# Side-chain edits in a minibinder against YrbL

Target, the PhoP regulatory network protein YrbL from Aliishimia ponticola: MRPMRVRPGRCKSVVNDLERIYFGKMDGATQMQQGAQTICLDTADKIRSGAGAMVFWHPNQPGSLIKITRPPAKKSFQWLRHLFESRRRRFGAMYLSLVELEEYMLGVSRKGEVPPFMPEFRGVVQTNLGPGLVFEAIQGPTGDVAETVLEYAQREGMTPQLQDALYQLFSQIAEWRLVAWDINPKNIVVVPGEGGSLSLFLVDGLGERTFIRVLSMSDKAFRRDLDAKLEVLTGQIHKAAQAS

Starting binder, 72 residues: MEKEKFRVIVRPSKTPGYDIVLVKEGDEDDYPLVLGGFDADASDEEILEEAREAAVEKYGLEPDEVELTLER

Folding the sequences together gives this model.
């Protein structure tokens, strides 16, 4: 039996109810518009879930992932930082996605290409779980999502190949001048390369979430922060290697 | 109503300004968050406000579910 592809009309969704209410006596052009737009996702199929997002394979686009982000906490941002209040309200659930995409687009603007340590952004989709961002899936040798640095370190330890790959990653982040607010072993994935080398990709934690955009405006602050993050990450990897 | 507890650890810096490390208490497998960009004269209140926002964002909490302890 062939697996069923996700189709907009197969989900129990608000779209079906709105179709009856809003387009009750619809012609063919209106019906075509409704039939094409919403991807059905089943939360049982999520690859990853955390405080910030759910991640799914794109059902119709091989080699792509859909990232669904949670709404921000309204009260905390309204009370703490009124300078960012209008963007936060205006973008709602997409605000955190906007911060991440903004830094991605700064990288593209600076160099004319996708940062080599990031998955390619591939667009926005509507799903039954809300709007989602489509990204390249960074895949391992078996076609599954690539393992994290955490998983690699628990199995192999802090190998010389991983040390070299970390220096290369952080050199690339510095060369591209991109702010990454949450660098940890779970946000970096590992792809084996030729000759036993490793390529690392930052798949989450991009952007500057502070109200003060000092890192994006000061080379000293940026470099100090990046150096601190590498130092902390290195300790986390050693801890992960010892726990296994 | 329980609160999630965090340590806010100020890191020394070789240059003016500093970073902090946000550590979730009681979760040895959680990865601390490094928050940069503080001016050398940033107040405790400014540090704690930024740390609270980061905790809210990273862990999906409400602001009143977050308890912070600043360690200099």
């Amino acid at each position: 039996m062939r697996p069923m592809r996700v189709r907009p009309g197969r989900c129990k969704s608000v779209v079906n109810d709105l179709e009856r209410i809003y387009f009750g006596k619809m012609d063919g052009a209106t019906q075509m518009q409704q039939g094409a737009q919403t991807i059905c996702l089943d939360t049982a199929d999520k690859i990853r879930s955390g405080a910030g997002a759910m991640v799914f394979w794109h059902p119709n686009q091989p080699g792509s992932l859909i990232k669904i982000t949670r709404p921000p906490a309204k009260k905390s941002f309204q009370w703490l930082r009124h300078l960012f209040e209008s963007r936060r309200r205006r973008f709602g659930a997409m605000y955190l996605s906007l911060v991440e995409l903004e830094e991605y687009m700064l990288g593209v603007s600076r160099k004319g290409e996708v940062p080599p340590f990031m998955p390619e952004f591939r667009g926005v989709v509507q799903t039954n779980l809300g709007p989602g961002l489509v990204f390249e899936a960074i895949q391992g040798p078996t076609g599954d999502v690539a393992e994290t640095v955490l998983e690699y370190a628990q199995r192999e330890g802090m190998t010389p190949q991983l040390q070299d790959a970390l220096y290369q990653l952080f050199s690339q982040i510095a060369e591209w001048r991109l702010v990454a607010w949450d660098i940890n072993p779970k946000n970096i994935v590992v792809v084996p390369g030729e000759g036993g080398s490793l390529s690392l990709f930052l798949v989450d934690g991009l952007g500057e979430r502070t109200f003060i955009r000092v890192l994006s405006m000061s080379d000293k602050a940026f470099r100090r922060d990046l150096d601190a993050k590498l130092e902390v990450l290195t300790g986390q990897i050693h801890k992960a290697a010892q726990a296994s | 109503m329980e609160k999630e507890k965090f340590r806010v650890i100020v890191r020394p810096s070789k240059t003016p300004g500093y970073d902090i490390v946000l550590v979730k208490e009681g979760d040895e497998d959680d990865y601390p968050l490094v928050l940069g960009g503080f001016d050398a004269d940033a107040s405790d209140e400014e540090i704690l406000e930024e740390a609270r926002e980061a905790a809210v964002e990273k862990y999906g909490l409400e602001p009143d579910e977050v308890e912070l302890t600043l360690e200099r």

The site spans target loop residues W181, D182, N184–K186 and F211, helical residues from R224 to Q236, and R88 and L150. The starting binder meets it with its strands, loops and helix. All structures and binding effects here come from computation, not experiment. Each trial is compared with the parent, the best design up to that point.

Trial 1. E28F/L33K/E53N. Binder loop residue E28 hydrogen-bonds to target K239 through backbone, strand residue L33 rests on W181 and D182, and helix residue E53 pairs with R88 and touches F211. Predicted affinity turns out lower, and the edits are dropped. The variant has no reliable pose. Placing a charge against W181 may be costly, but no edit is isolated.

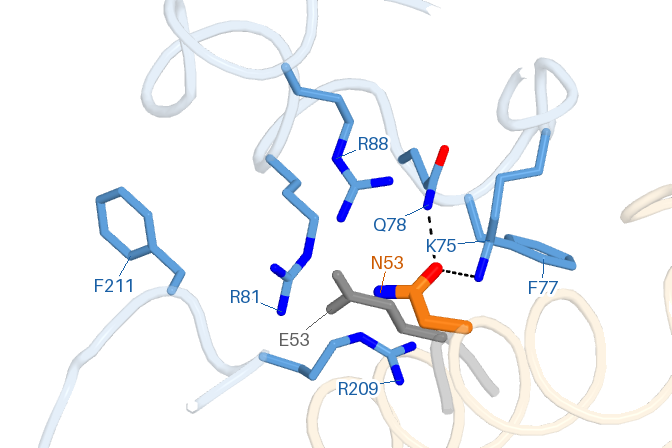
E53N near target R88 and F211, with the old side chain gray, the new one orange and target residues blue. Each close-up shows one of several predicted models, with close polar atoms joined by dashes; the text goes by what most predictions agree on, which may be fewer bonds.

Trial 2. Y18W/E62Q/P63K. Strand residue Y18 grazes target R224, while loop residues E62 and P63 graze A73 and K75, respectively. The binder likely ranks alongside the parent, which is retained. The pose shifts: W18 has no lasting contact, Q62 hydrogen-bonds to the target's K75 backbone, and K63 brushes Q78. The E53–R88 salt bridge disappears, suggesting it is dispensable.

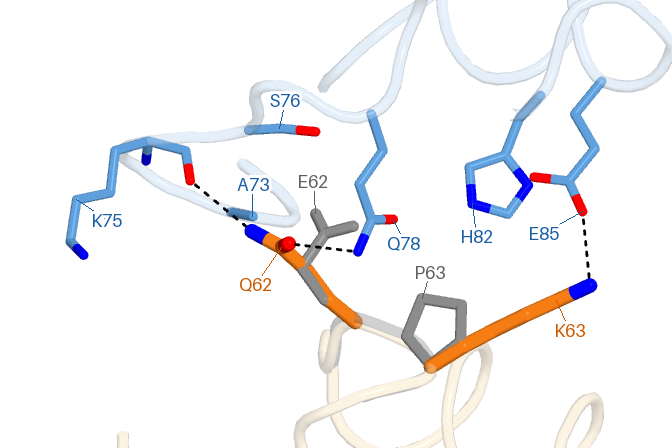
E62Q/P63K near target A73, K75 and Q78, with the old binder superposed on the new pose.

Trial 3. G17P/E57K/Y59A. Strand residue G17 lies at the edge of target R224. In the helix, E57 pairs with target R88 and Y59 brushes A51. Predicted binding is lower, and the parent stays. No pose is dependable. Lysine could repel R88, and proline could distort the strand.

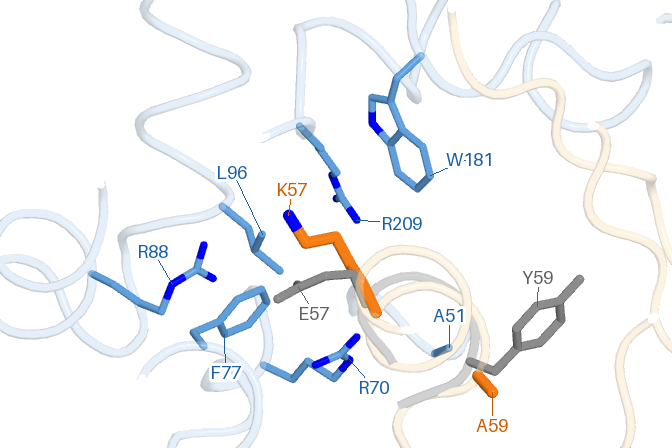
E57K/Y59A near target A51 and R88, superposed on the parent's pose.

Trial 4. P16G/E50I. The backbone of strand residue P16 hydrogen-bonds to target R224, and helix residue E50 lies against F211. Computed affinity turns out much higher, and both edits are carried forward. G16 keeps the hydrogen bond, while I50 only skims T210. Elsewhere, binder V34 gains target A228, L35 gains W181, and D39 pairs with R224, although E53 loses R88. The benefit may come from better overall seating.

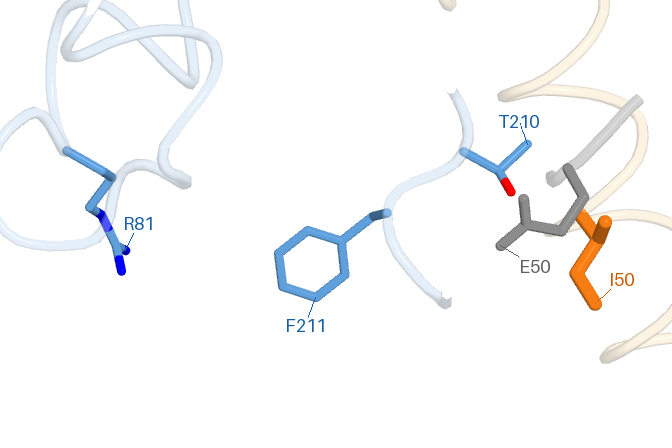
E50I near target T210 and F211.

Trial 5. E4Q/E28P/Y31F. In this parent, strand residue E4 and loop residue E28 have no lasting target contact. Loop residue Y31 lies against target N184, P185, K186 and Q236. The binder likely ranks above the parent and replaces it. Q4 and P28 remain uninvolved, F31 adds L150 to the tyrosine's contacts, and binder R52 meets target F77. A ring without a hydroxyl plausibly suits L150, though the other edits may contribute.

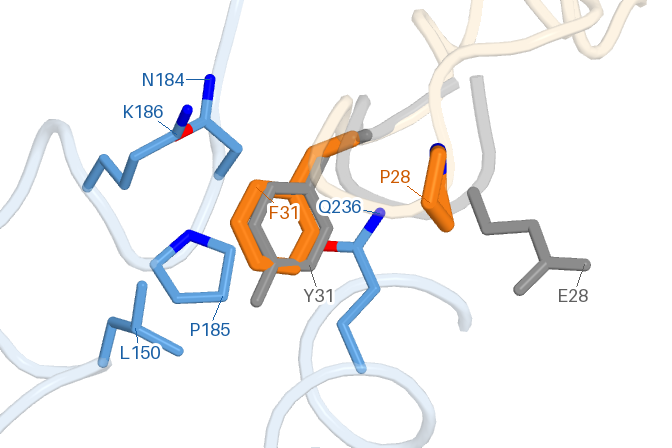
Y31F/E28P near target L150, P185 and Q236.

Trial 6. G36H/L61M. Both sit in loops, where G36 makes a backbone hydrogen bond with target D225 and L61 grazes A73. Predicted binding is far lower, so neither is kept. The complex cannot be modelled with confidence. Histidine may crowd a close approach to the target helix.

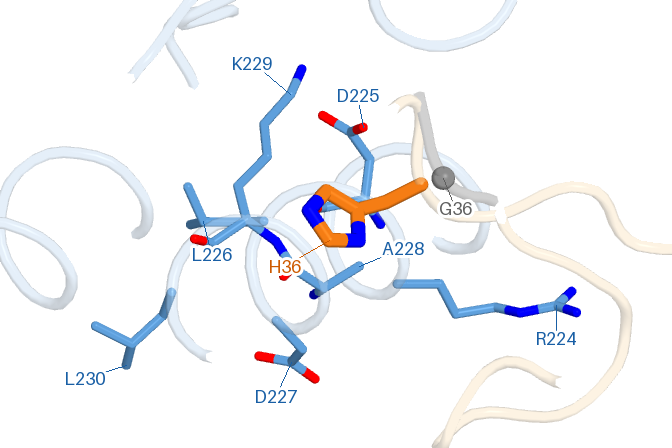
G36H near target R224, D225 and A228, superposed on the parent's pose.

Trial 7. R11H/F31W/L35Y. Strand residue R11 pairs with target E231, F31 occupies the L150/P185 patch, and strand residue L35 touches W181. Predicted affinity is essentially unchanged, and the parent stands. H11 loses the salt bridge, W31 preserves the phenylalanine's contacts, and Y35 touches both W181 and L215. The patch appears to accept a larger ring, though gains and losses could be cancelling.

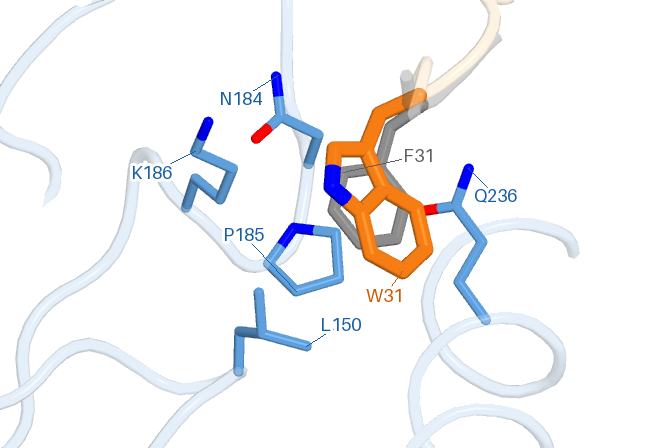
F31W near target L150, P185 and Q236.

Trial 8. T15E/F31T. Loop residue T15 skims target R224, and F31 spans the patch from L150 to Q236. The binder likely ranks far below the parent and is set aside. E15 still only skims R224, T31 loses L150 and K186, and binder L35 loses W181. Threonine is probably too small to cover the patch.

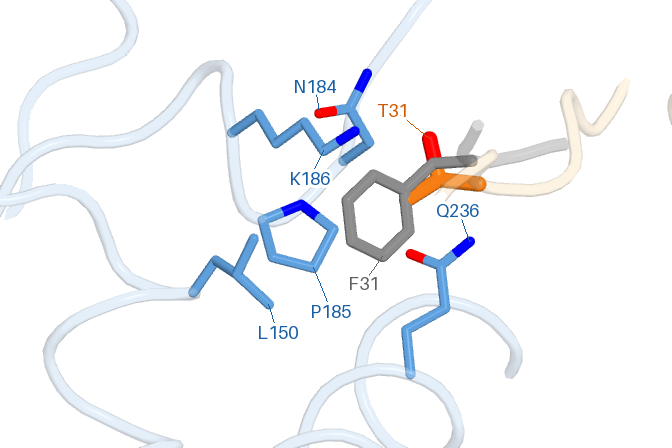
F31T near target L150, P185 and K186.

Trial 9. R11L/I20V/V34I. All are strand positions. R11 pairs with target E231, and I20 has no lasting contact. V34 nestles against A228, K229 and V232, with a backbone hydrogen bond to K229. Computed binding is far lower, and the edits are discarded. No trustworthy pose emerges. Since trial 7 tolerates losing the R11 salt bridge, crowding by I34 is a candidate cause.

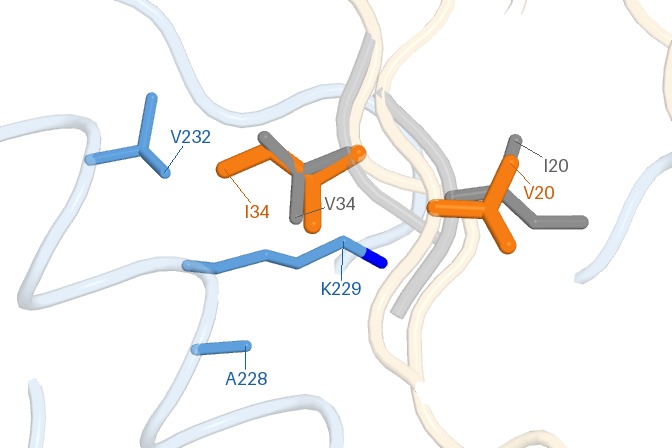
V34I/I20V near target A228, K229 and V232, superposed on the parent's pose.

Trial 10. V34S/G37H/E49F. V34 sits against the target's A228–V232 stretch, loop residue G37 grazes A221, R224 and D225, and helix residue E49 grazes W79. Predicted affinity turns out much lower, leaving the parent in place. In a shifted pose, S34 loses A228 and the K229 hydrogen bond. H37 touches R224 and bonds to D225 through backbone, while F49 has no lasting contact. Serine may supply too little nonpolar surface to hold the strand in position.

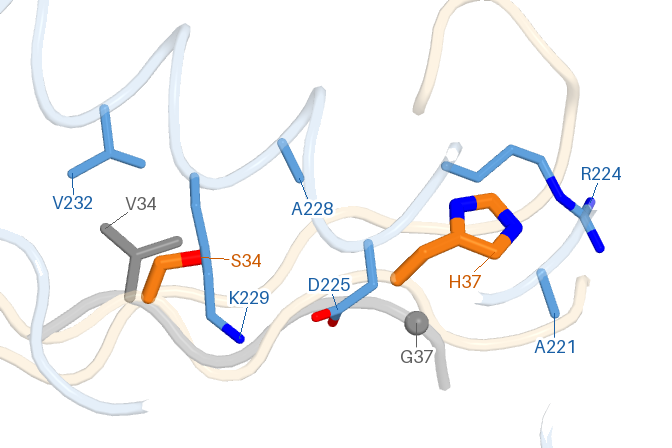
V34S/G37H near target R224, D225, A228 and V232.

Trial 11. G36S/G37F. These loop glycines face the target helix, G36 bonding to D225 and G37 grazing A221, R224 and D225. The binder likely ranks well below the parent, which is retained. S36 touches and hydrogen-bonds to D225, but F37 finds no steady partner. Binder F38 gains V214 and L215, whereas V34 loses its packing against A228 and K229. The added bulk may displace the neighbouring strand.

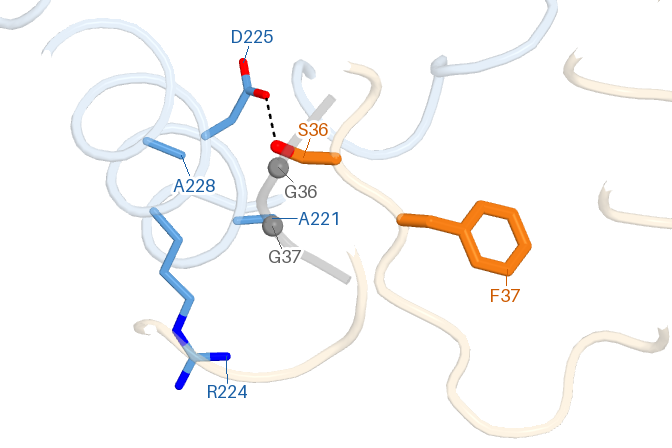
G36S/G37F near target A221, R224 and D225.

Trial 12. R52L/K58E/E62D. In the helix, R52 touches target F77, and K58 lies against W181 and forms a salt bridge with D182. Loop residue E62 touches A73 and K74 and bonds to the K74 and K75 backbone. Predicted binding is far lower, and nothing is kept. The pose is unreliable. Repulsion between E58 and target D182 is a plausible cause, though not isolated.

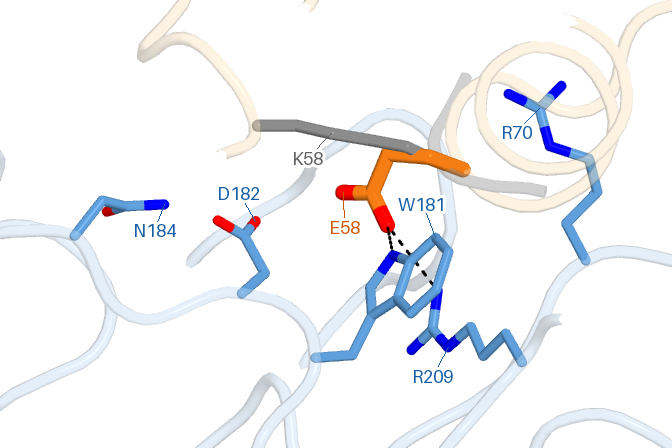
K58E near target W181 and D182.

Trial 13. F31E/D39S/A54F/E62V. F31 covers the target's L150/P185 patch, loop residue D39 pairs with R224, helix residue A54 touches W181, and E62 contacts A73–K75. Modelled affinity turns out much lower, so the parent stays. No convincing pose is found. Charge on the patch, loss of a salt bridge and crowding at W181 could each contribute.

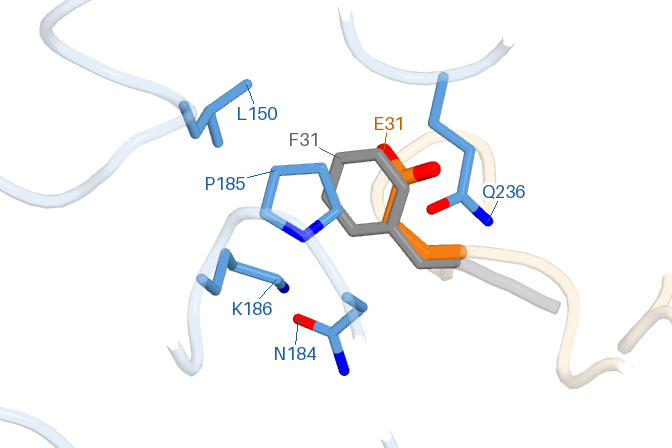
F31E near target L150, P185 and K186, superposed on the parent's pose.

Trial 14. R11L/V34I/E57Q. R11 pairs with target E231, and V34 meets A228, K229 and V232. E57 pairs with R88, touches R209 and has a backbone hydrogen bond with R70. The binder likely ranks far below the parent and is dropped. Its placement is uncertain. The recurrence of R11L/V34I from trial 9 implicates that pair without separating the two.

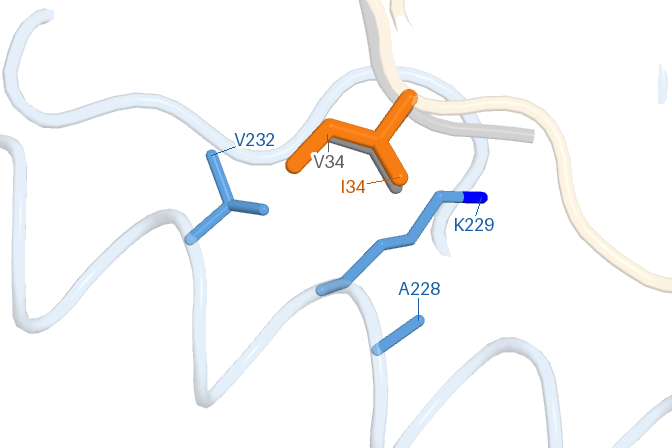
V34I near target A228, K229 and V232, superposed on the parent's pose.

Trial 15. F31L/E49Y/G60N. F31 spans target L150 to Q236, E49 grazes W79, and loop residue G60 grazes R70. Computed binding is much lower, and the parent is unchanged. L31 keeps N184–K186 but loses L150 and Q236. Y49 brushes I212, and N60 bonds to the A73 backbone. Hydrophobicity alone seems insufficient at position 31, where a ring's reach may be needed.

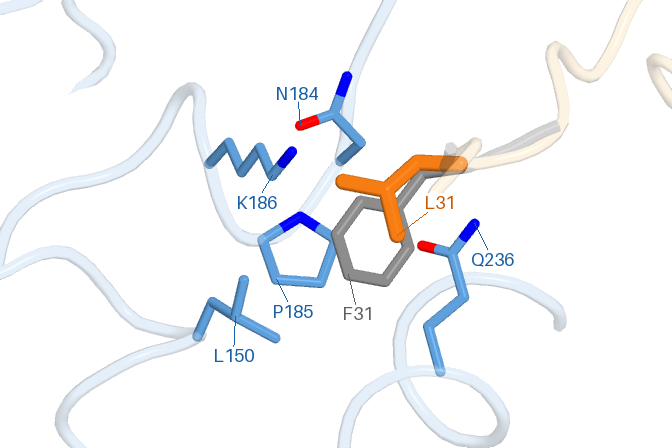
F31L near target L150, P185 and Q236.

Trial 16. V34Y/E53V. V34 contacts target A228, K229 and V232. E53 lies against F77, T210 and F211 and bonds to the F211 backbone. Predicted affinity turns out far lower, and both edits are discarded. Y34 retains only K229, while V53 touches F77, L80 and F211 without the hydrogen bond. Tyrosine probably fits the valine's space poorly, and the lost bond may add to the cost.

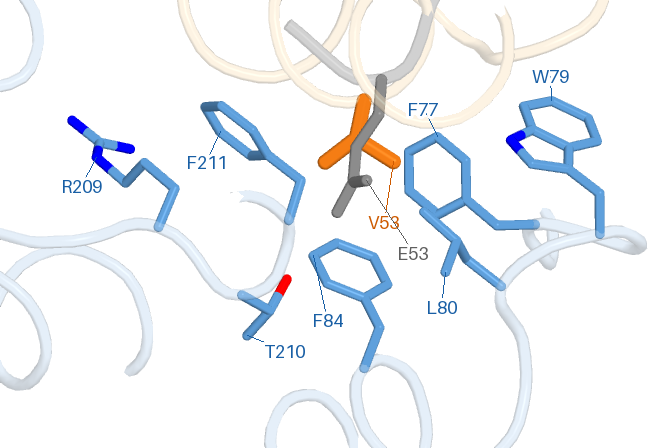
E53V near target F77, L80 and F211.

Trial 17. T15D/D19S/E57M/E62D. T15 skims target R224, and strand residue D19 touches A228. E57 contacts R70, R88 and R209, and E62 contacts A73–K75. The binder likely ranks above the parent, and all these edits are carried forward. D15 touches K220 and forms a salt bridge with R224, while S19 only brushes A228. M57 keeps R209 alone, and D62 keeps K75. Binder S13 and G36 also gain R224, so better engagement of this arginine may outweigh the lost R88 salt bridge.

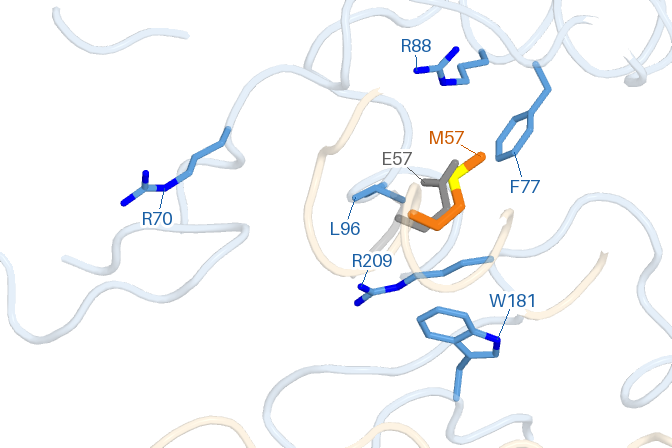
E57M near target R70, R88 and R209.

Trial 18. Y18F/S19T/G37L. Y18 grazes target R224, S19 grazes A228, and G37 lies loosely near V214, L215, A221 and R224. Predicted binding is higher, and the variant becomes the parent. F18 remains marginal, but T19 settles against A228, L37 against V214 and L215, and M57 against R88. Added nonpolar contact is the likely reason. Leucine reaches a surface that H37 and F37 miss, although those variants carry other edits.

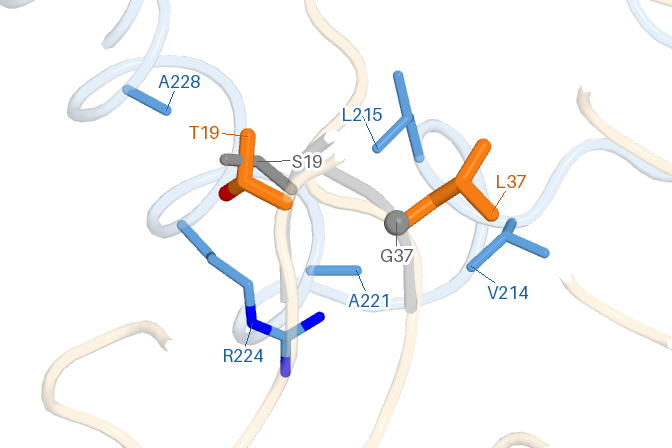
G37L/S19T near target V214, L215 and A228.

The best design combines trials 4, 5, 17 and 18. It has a confidently modelled interface and is predicted to bind far better than the start.

Final binder: MEKQKFRVIVRPSKDGGFTIVLVKEGDPDDFPLVLGLFDADASDEEILEIAREAAVMKYGLDPDEVELTLER

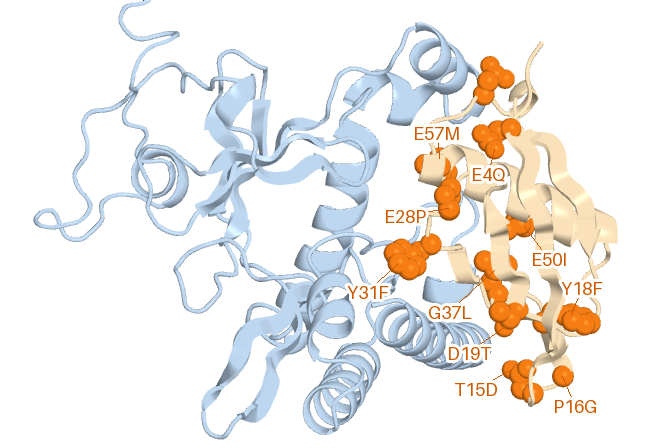
The final complex, with the target pale blue, the binder pale orange and side chains that differ from the start as orange spheres.

Because the edits come in groups, preferences at single positions remain inferences. The predictions favor an aromatic ring at binder position 31, with phenylalanine covering target L150, N184–K186 and Q236. They favor valine at 34 against A228, K229 and V232, threonine at 19 beside A228, and leucine at 37 against V214 and L215. Target W181 is met by the nonpolar binder residues L33, L35 and A54, together with K58, which pairs with D182.

Target R224 appears to suit nearby acids, binder D15 and D39, along with backbone hydrogen bonds from G36 and F38. Binder E53 bonds to the target's F211 backbone, and M57 lies against R88, Y95 and R209. Salt bridges to R88 and E231 appear optional.

The predictions disfavor designs with a nonaromatic residue at 31, a smaller or larger one at 34, a replacement for glycine at 36, a ring at 37, lysine at 33, or an acid at 58 facing target D182.